Engineer: An arginine near the target's N terminus sits between two acidic side chains of an 82-residue minibinder. The target is a thioesterase domain-containing protein from Actinomycetes.

Target: MARITQDDISSLAPYVRTLGVVFEELSAERVRARLPFTVALTTTGGGLHGGALMGLADVVAAVCAMLGGPPDALPATVESSTHFLRPARTDVVATARPLRSGRTTVVEVDVHDGEGVLCARVTQVVSVR

Starting binder: DKVKEAEINYENYKVKIKMFRETELGRFFRMIYENDKGRNRLSLVYSKEKKKVIYLGSDVEPSDKELEKLKEAFEEALKELQ

Predicted structure:
């Protein structure tokens, strides 16, 4: 488990606070975080906005890549590919894991709702230099 | 002009720090330390918001006690910067 805390991450990436992301697991092998369902994050048809899910995925992928990279490397997203599979109408949990490590890290993020339904799958390409 | 690196001796450590990024949120440092047992590299951030040192990682994971000493050494080395 990484020594960096929720508060540390929030202070260095305030967007975490803006979305309301809560980290539950932090390691180079796996980052898990929850995004509480709030009306402010909903889309026109109900459920969480696709942009909120993408933001959640970007945050967890960046942290995952950072924890797995060299100690002086900071993550920068190069590419994000999202497949939205089902509406997310509850709190969601994003789980990030590296598919490929290195100075270009590929992270897979799965987003599940409160019933365990896979709502989105994201592949992130992250520069760690 | 800002001095972006410092080198000090702290207890049994020879410590070098170098800032590699400064943002509105923090000052990011690479720290290299060595003693008679070896050499290691850490990444540390002085958070402007928290006014505290955040440990980001190292090549070899230090113990909790050693990390606290390394944070003390880092803070001492920071005094050498403007």
């Amino acid at each position: 488990m990484a020594r960096i805390t929720q508060d540390d991450i929030s202070s260095l990436a305030p967007y975490v606070r803006t979305l309301g992301v809560v980290f539950e697991e932090l390691s180079a092998e796996r980052v898990r975080a929850r995004l509480p369902f709030t009306v402010a994050l909903t889309t026109t048809g109900g459920g969480l906005h696709g942009g909120a899910l993408m933001g959640l995925a970007d945050v967890v992928a960046a942290v995952c890549a950072m924890l797995g990279g060299p100690p002086d490397a900071l993550p920068a997203t190069v590419e994000s590919s999202t497949h939205f599979l089902r509406p997310a109408r509850t709190d969601v949990v994003a789980t990030a894991r590296p598919l490929r490590s290195g100075r270009t890290t590929v992270v897979e993020v799965d987003v599940h709702d409160g019933e365990g339904v896979l709502c989105a799958r994201v592949t992130q390409v992250v520069s760690v230099r | 002009d800002k001095v972006k690196e410092a080198e000090i001796n702290y207890e049994n450590y020879k410590v070098k720090i170098k800032m590699f990024r400064e943002t509105e949120l923090g000052r990011f440092f690479r720290m290299i330390y060595e003693n008679d047992k070896g050499r290691n590299r850490l990444s540390l951030v002085y958070s402007k918001e928290k006014k505290k040192v955040i440990y980001l990682g190292s090549d070899v994971e230090p113990s909790d006690k050693e990390l606290e000493k390394l944070k003390e050494a880092f803070e001492e080395a920071l005094k050498e910067l403007q």

Analyst: That is target R3, paired with binder E61 and D64, while the binder's sheet covers target L12 and the stretch from P71 to L74. All structures and binding outcomes here are computed predictions, not measurements. Each design is compared with its parent, the best so far.

Engineer: True or false: R41N/P62E weakens binding.

Analyst: False; predicted binding barely shifts. Binder position 41 trades a salt bridge with target D72 for packing on P71, and position 62 loses its backbone hydrogen bond to target R3. Neither original contact seems essential.

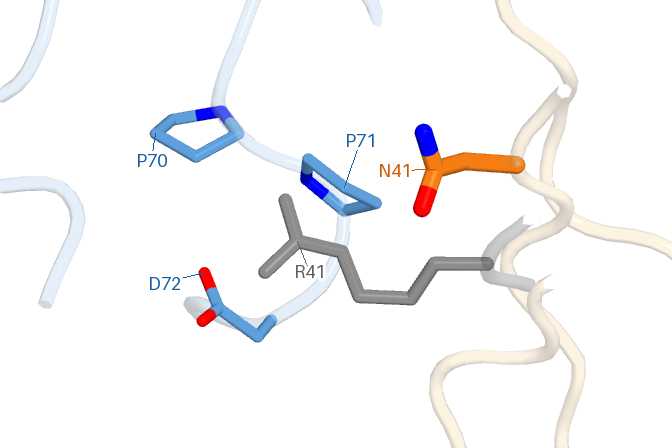
R41N near target P71 and D72, with the old side chain gray, the new one orange and target residues blue. The close-ups each come from a single predicted structure, whose polar contacts are dashed; the text goes by what most predictions agree on, which may be fewer bonds.

Engineer: With R21L/D64E, is binding tightened or loosened?

Analyst: Loosened, the prediction says. In the parent, R21 lies against target L74 and D64 pairs with target R3. The variant cannot be placed reliably, so its contacts are unknown.

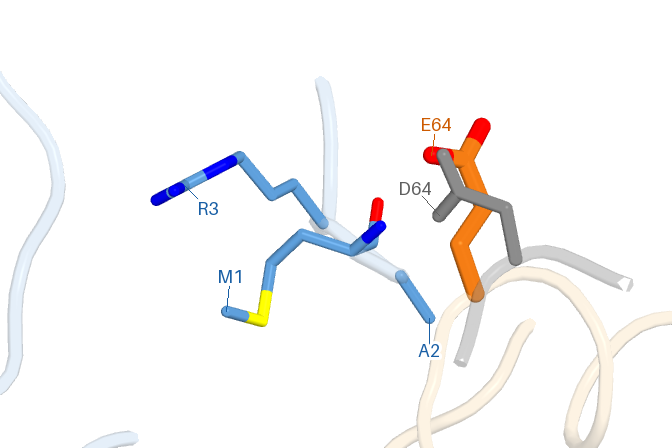
D64E near target M1, A2 and R3.

Engineer: Would N35T/L78F bind better or worse than the parent?

Analyst: Worse, as modelled. Neither binder residue has a steady target contact beforehand, and no dependable pose emerges afterward, so contacts don't explain it.

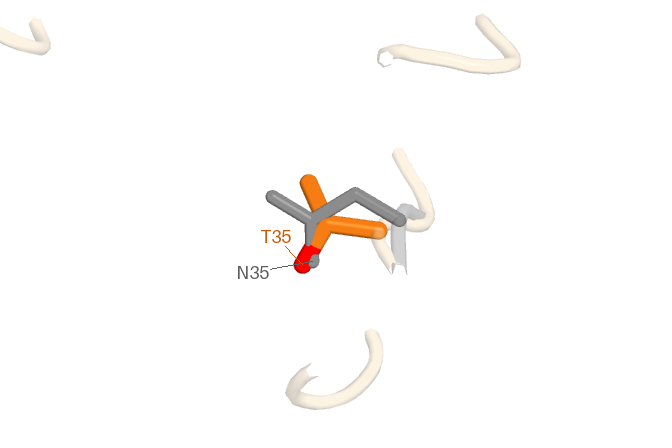
N35T laid onto the parent's pose, with no target residue close enough to draw.

Engineer: Is binding lost with R21N/V45L?

Analyst: Yes, predicted binding declines sharply, and the pose is uncertain. The parent's V45 rests on target L12, where leucine might be too long, but shortening binder R21 beside target L74 could also contribute.

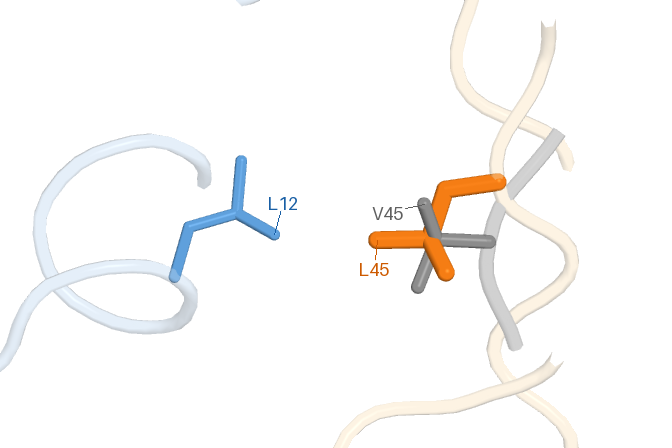
V45L near target L12.

Engineer: Would S43F/E49K be a gain or a loss?

Analyst: A large predicted loss, with no trustworthy pose. The parent's small S43 hydrogen-bonds to the backbone of target P71, and its E49 pairs with target R17. A ring might crowd the first site, and lysine might be repelled at the second.

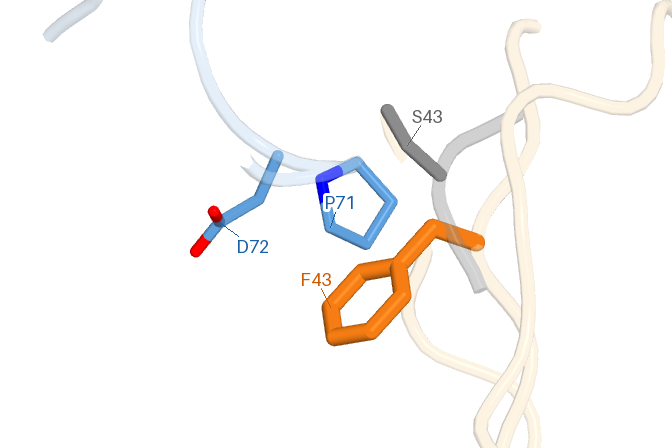
S43F near target P71 and D72.

Engineer: True or false: L25Y/P62W makes a weaker binder.

Analyst: True, it is predicted to weaken. In the parent's loops, L25 touches target L12 and P14, and P62 meets target R3. Large aromatics may fit poorly, though the pose is too uncertain to tell.

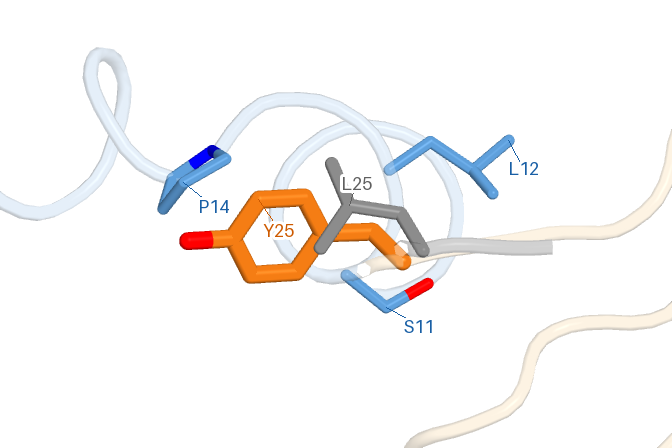
L25Y near target S11, L12 and P14.

Engineer: Does R30H/P62Y tighten or loosen binding?

Analyst: It loosens greatly in the prediction, leaving no reliable pose. Histidine probably cannot keep binder R30's salt bridge to target D72, and position 62 again receives an aromatic. Either could matter.

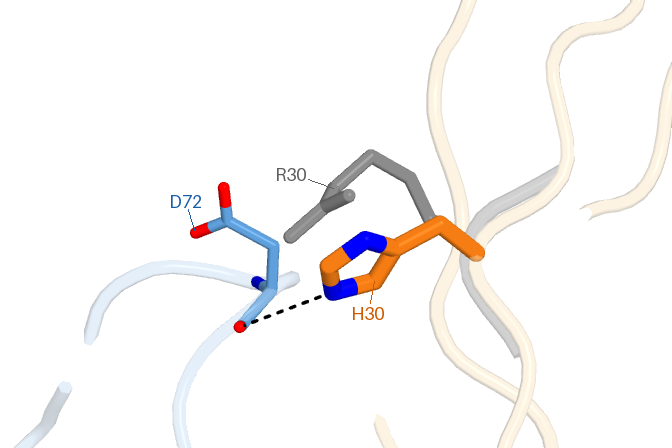
R30H near target D72.

Engineer: Would R30K/R41F bind better or worse?

Analyst: Neither; it is predicted to be about the same, so the starting binder remains the parent. Lysine keeps the salt bridge to target D72, while binder F41 makes no steady contact, again suggesting that R41's bridge is dispensable.

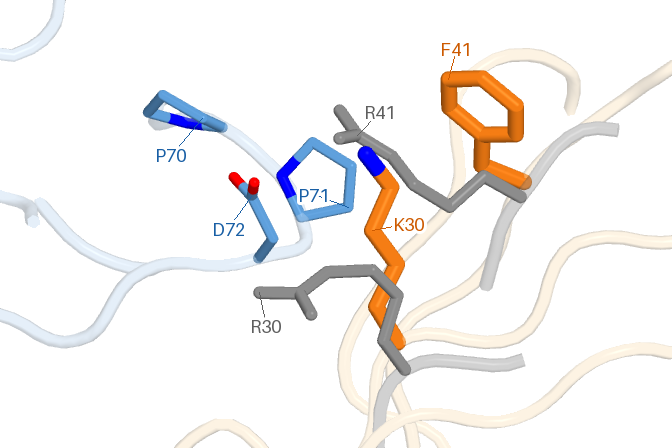
R30K/R41F near target P70, P71 and D72.

Engineer: Is binding lost with G57N/K71E?

Analyst: No, the predicted gain is large, and this becomes the parent. Binder G57 only grazes target P71, whereas N57 hydrogen-bonds to the backbone of target M66 and G69 and nestles against L67 and P71. Its amide suits exposed backbone groups. Binder position 71, previously without a steady partner, now touches target M1 and hydrogen-bonds to its backbone. Both salt bridges to target D72 disappear, apparently an affordable cost. The two changes cannot be credited separately.

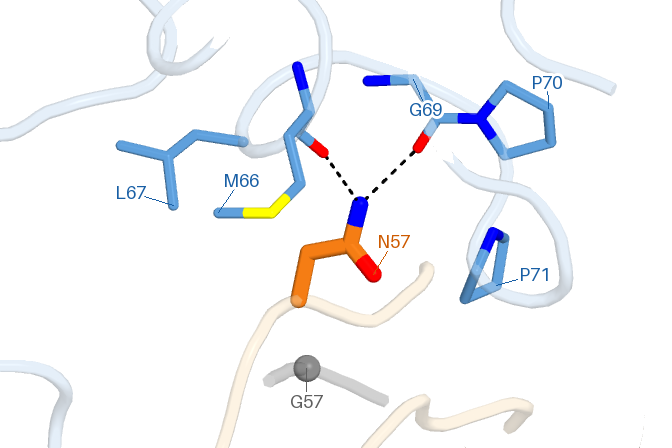
G57N near target M66, L67, G69 and P71.

Engineer: Would Y55F/E71D be a gain or a loss?

Analyst: A predicted loss. Both positions keep their contacts at the target's N terminus, but binder L42 stops touching target M1, and binder L67 loses its backbone hydrogen bond to it. The missing hydroxyl or shorter acid may shift how the terminus sits.

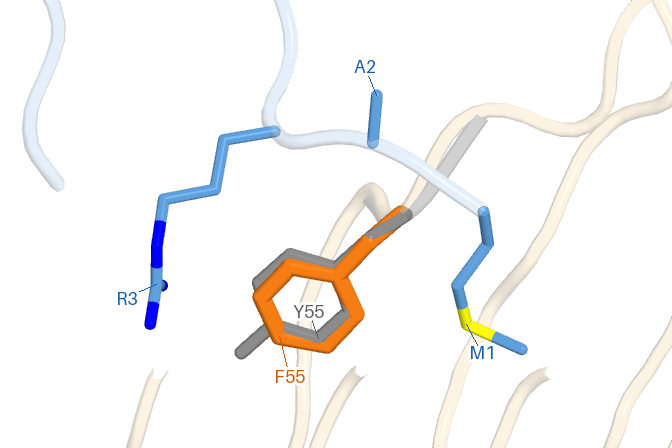
Y55F near target M1, A2 and R3.

Engineer: True or false: V53P/L56I weakens binding.

Analyst: True, and by a wide predicted margin. Binder V53 touches target M1 and pairs backbone to backbone with A2; proline does neither. Lacking an amide hydrogen, it plausibly disrupts the strand. Binder position 56 still touches target M66.

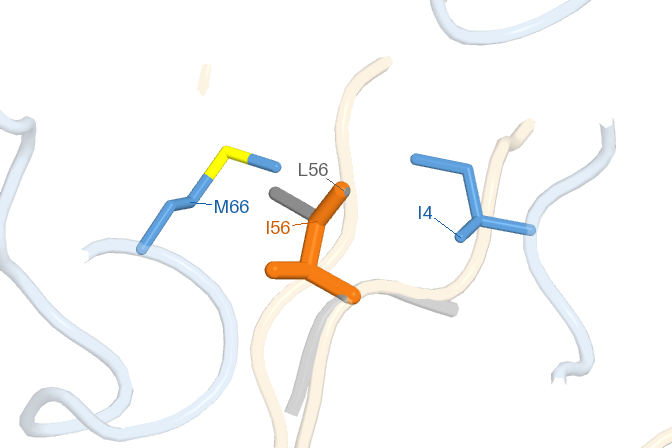
L56I near target I4 and M66.

Engineer: With F20Y/Y55F, is binding tightened or loosened?

Analyst: Much loosened, as computed. Binder Y20 keeps target D72 and L74 but loses A73, perhaps because its hydroxyl fits badly. Binder F55 retains its contacts, although nearby V53 loses its backbone bond to target A2.

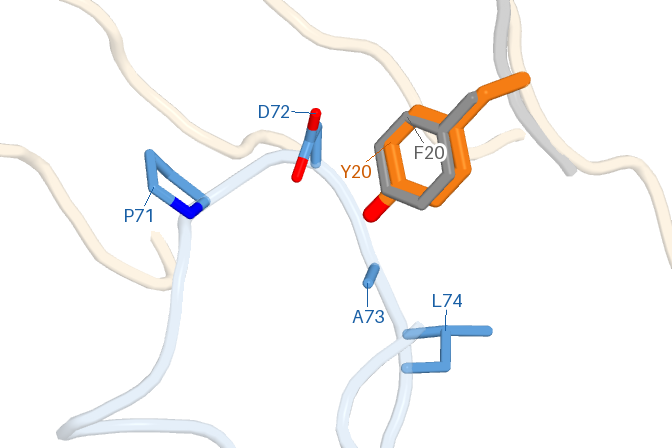
F20Y near target D72, A73 and L74.

Engineer: Would F20M/D64E bind better or worse than the parent?

Analyst: Far worse, by prediction. Methionine only brushes target D72, where the ring covers D72 through L74. Binder E64 loses the salt bridge to target R3 despite keeping its charge, so length may matter.

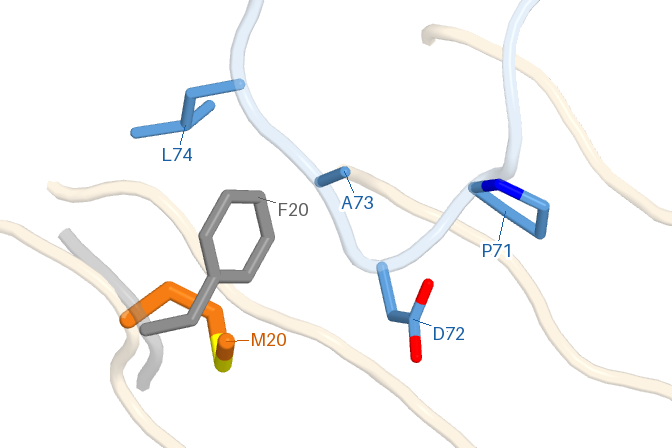
F20M near target D72, A73 and L74.

Engineer: Is binding lost with S47M/I54V?

Analyst: No, predicted binding improves, and both changes carry forward. Binder position 47 exchanges a hydrogen bond to target S11 for packing against D8 and L12, plausibly covering more nonpolar surface. The smaller V54 still touches target I4 and D8, and binder Y55 gains a backbone hydrogen bond with target I4.

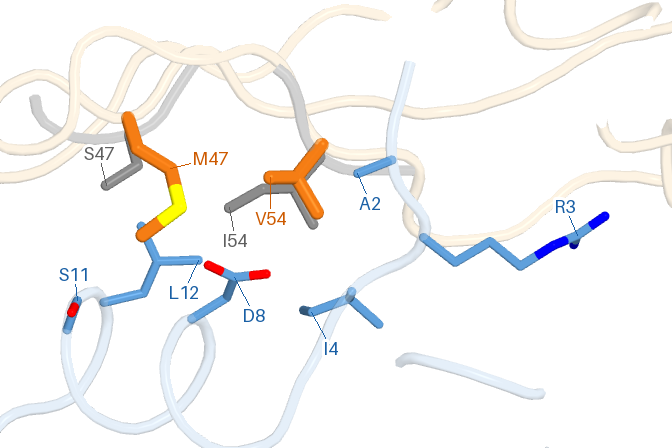
S47M/I54V near target I4, D8, S11 and L12.

Engineer: Would F20I/R21A be a gain or a loss?

Analyst: Neither one, as modelled, so the parent stays. Isoleucine still covers target A73 and L74. Alanine gives up the hydrogen bond to target R129's backbone and most contact with L74, suggesting binder R21 is dispensable here.

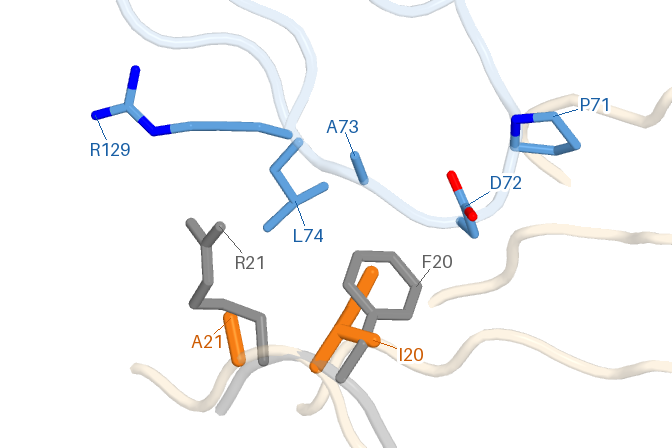
F20I/R21A near target A73, L74 and R129.

Engineer: True or false: F20Y/D64E makes a weaker binder.

Analyst: True, it is predicted to be much weaker. Tyrosine again loses target A73, and glutamate again fails to pair with target R3. Their shares of the damage cannot be separated.

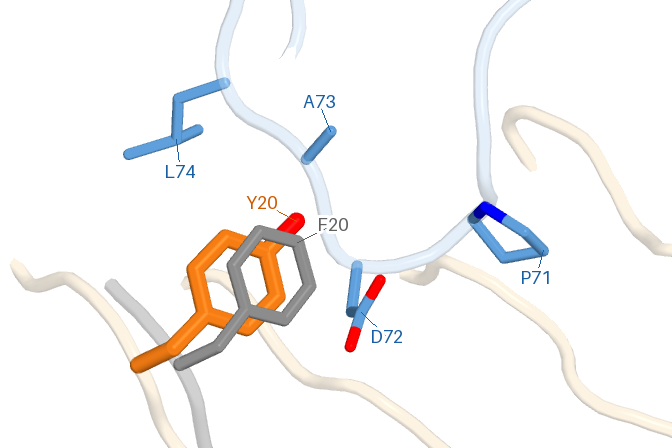
F20Y near target P71 through L74.

Engineer: Does L25M/D64A tighten or loosen binding?

Analyst: Predicted binding loosens greatly. Methionine keeps leucine's contacts with target L12 and P14, but alanine cannot bridge to target R3, which also loses contacts with binder P62 and L67. That points toward D64A.

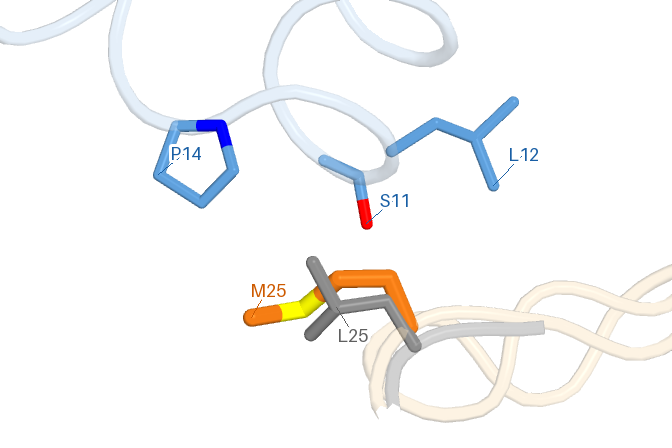
L25M near target S11, L12 and P14.

Engineer: Would F20H/R21E bind better or worse?

Analyst: Worse, in the prediction. Histidine keeps target A73 and L74 but loses D72, while glutamate touches target L74 without bonding to R129. F20I/R21A tolerates similar losses, so polar or acidic groups beside this nonpolar patch may be the problem.

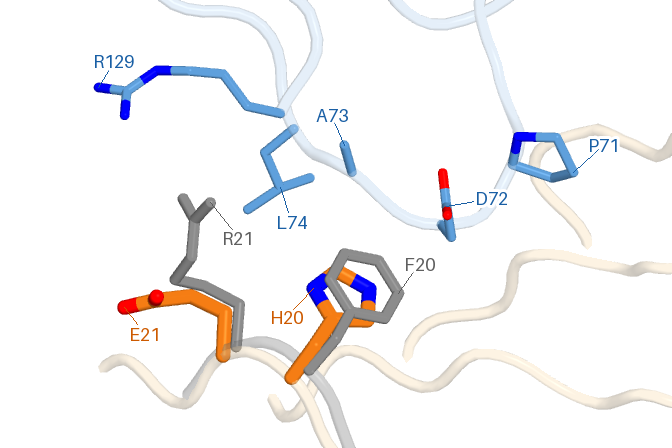
F20H/R21E near target A73, L74 and R129.

Engineer: Is binding lost with L25A/L56I?

Analyst: No, it is predicted to improve, making this the parent. Alanine keeps target L12 while releasing P14, and binder position 56 moves from target I4 to M66. Isoleucine's branching suits a strand, though the contacts don't clearly explain the gain. Its presence here also suggests proline is the trouble in V53P/L56I.

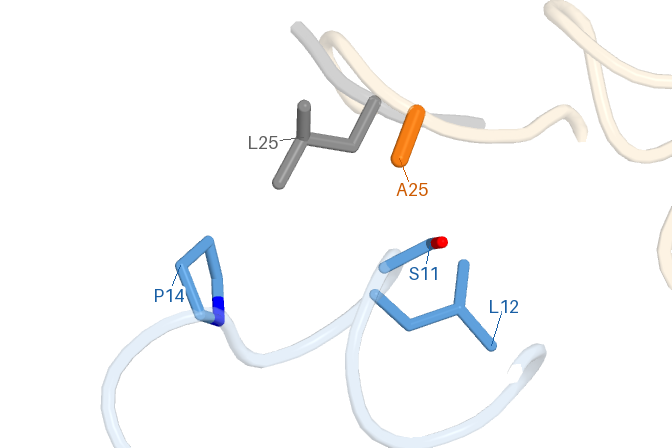
L25A near target S11, L12 and P14.

Engineer: Which design is best overall?

Analyst: The one carrying L25A/S47M/I54V/L56I/G57N/K71E, predicted to bind far better than the start, with a confidently modelled interface.

Final binder: DKVKEAEINYENYKVKIKMFRETEAGRFFRMIYENDKGRNRLSLVYMKEKKKVVYINSDVEPSDKELEKLEEAFEEALKELQ

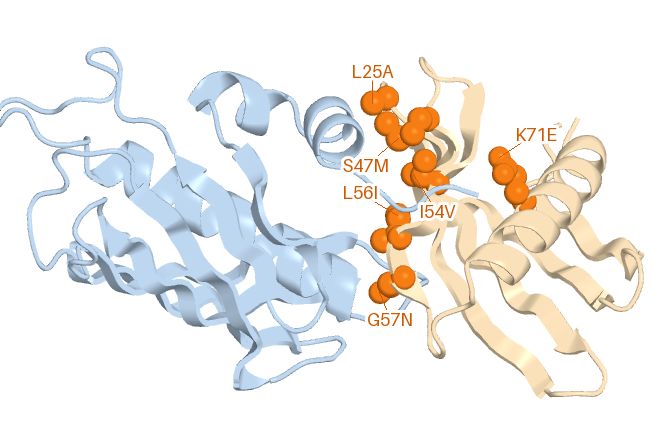
The final complex, with the target pale blue, the binder pale orange and side chains that differ from the start as orange spheres.

Engineer: What does this target want from a binder?

Analyst: The predictions favor holding its N terminus: a strand around binder Y55 pairing with target A2 and I4, glutamate at binder 71 against target M1, and aspartate at binder 64 against target R3. They favor asparagine at binder 57 for the backbone of target M66, L67 and G69. Nonpolar side chains complete the fit, with phenylalanine or isoleucine at binder 20 over target A73 and L74, binder A25 and M47 at target L12, and V54 and I56 along the pairing strand. Salt bridges to target D72 appear optional.

They disfavor replacing binder D64, putting proline in the pairing strand, using tyrosine, histidine or methionine at 20, removing Y55's hydroxyl, and placing bulky rings at 43 or 62. Since the changes all come in pairs, each single-position preference remains an inference.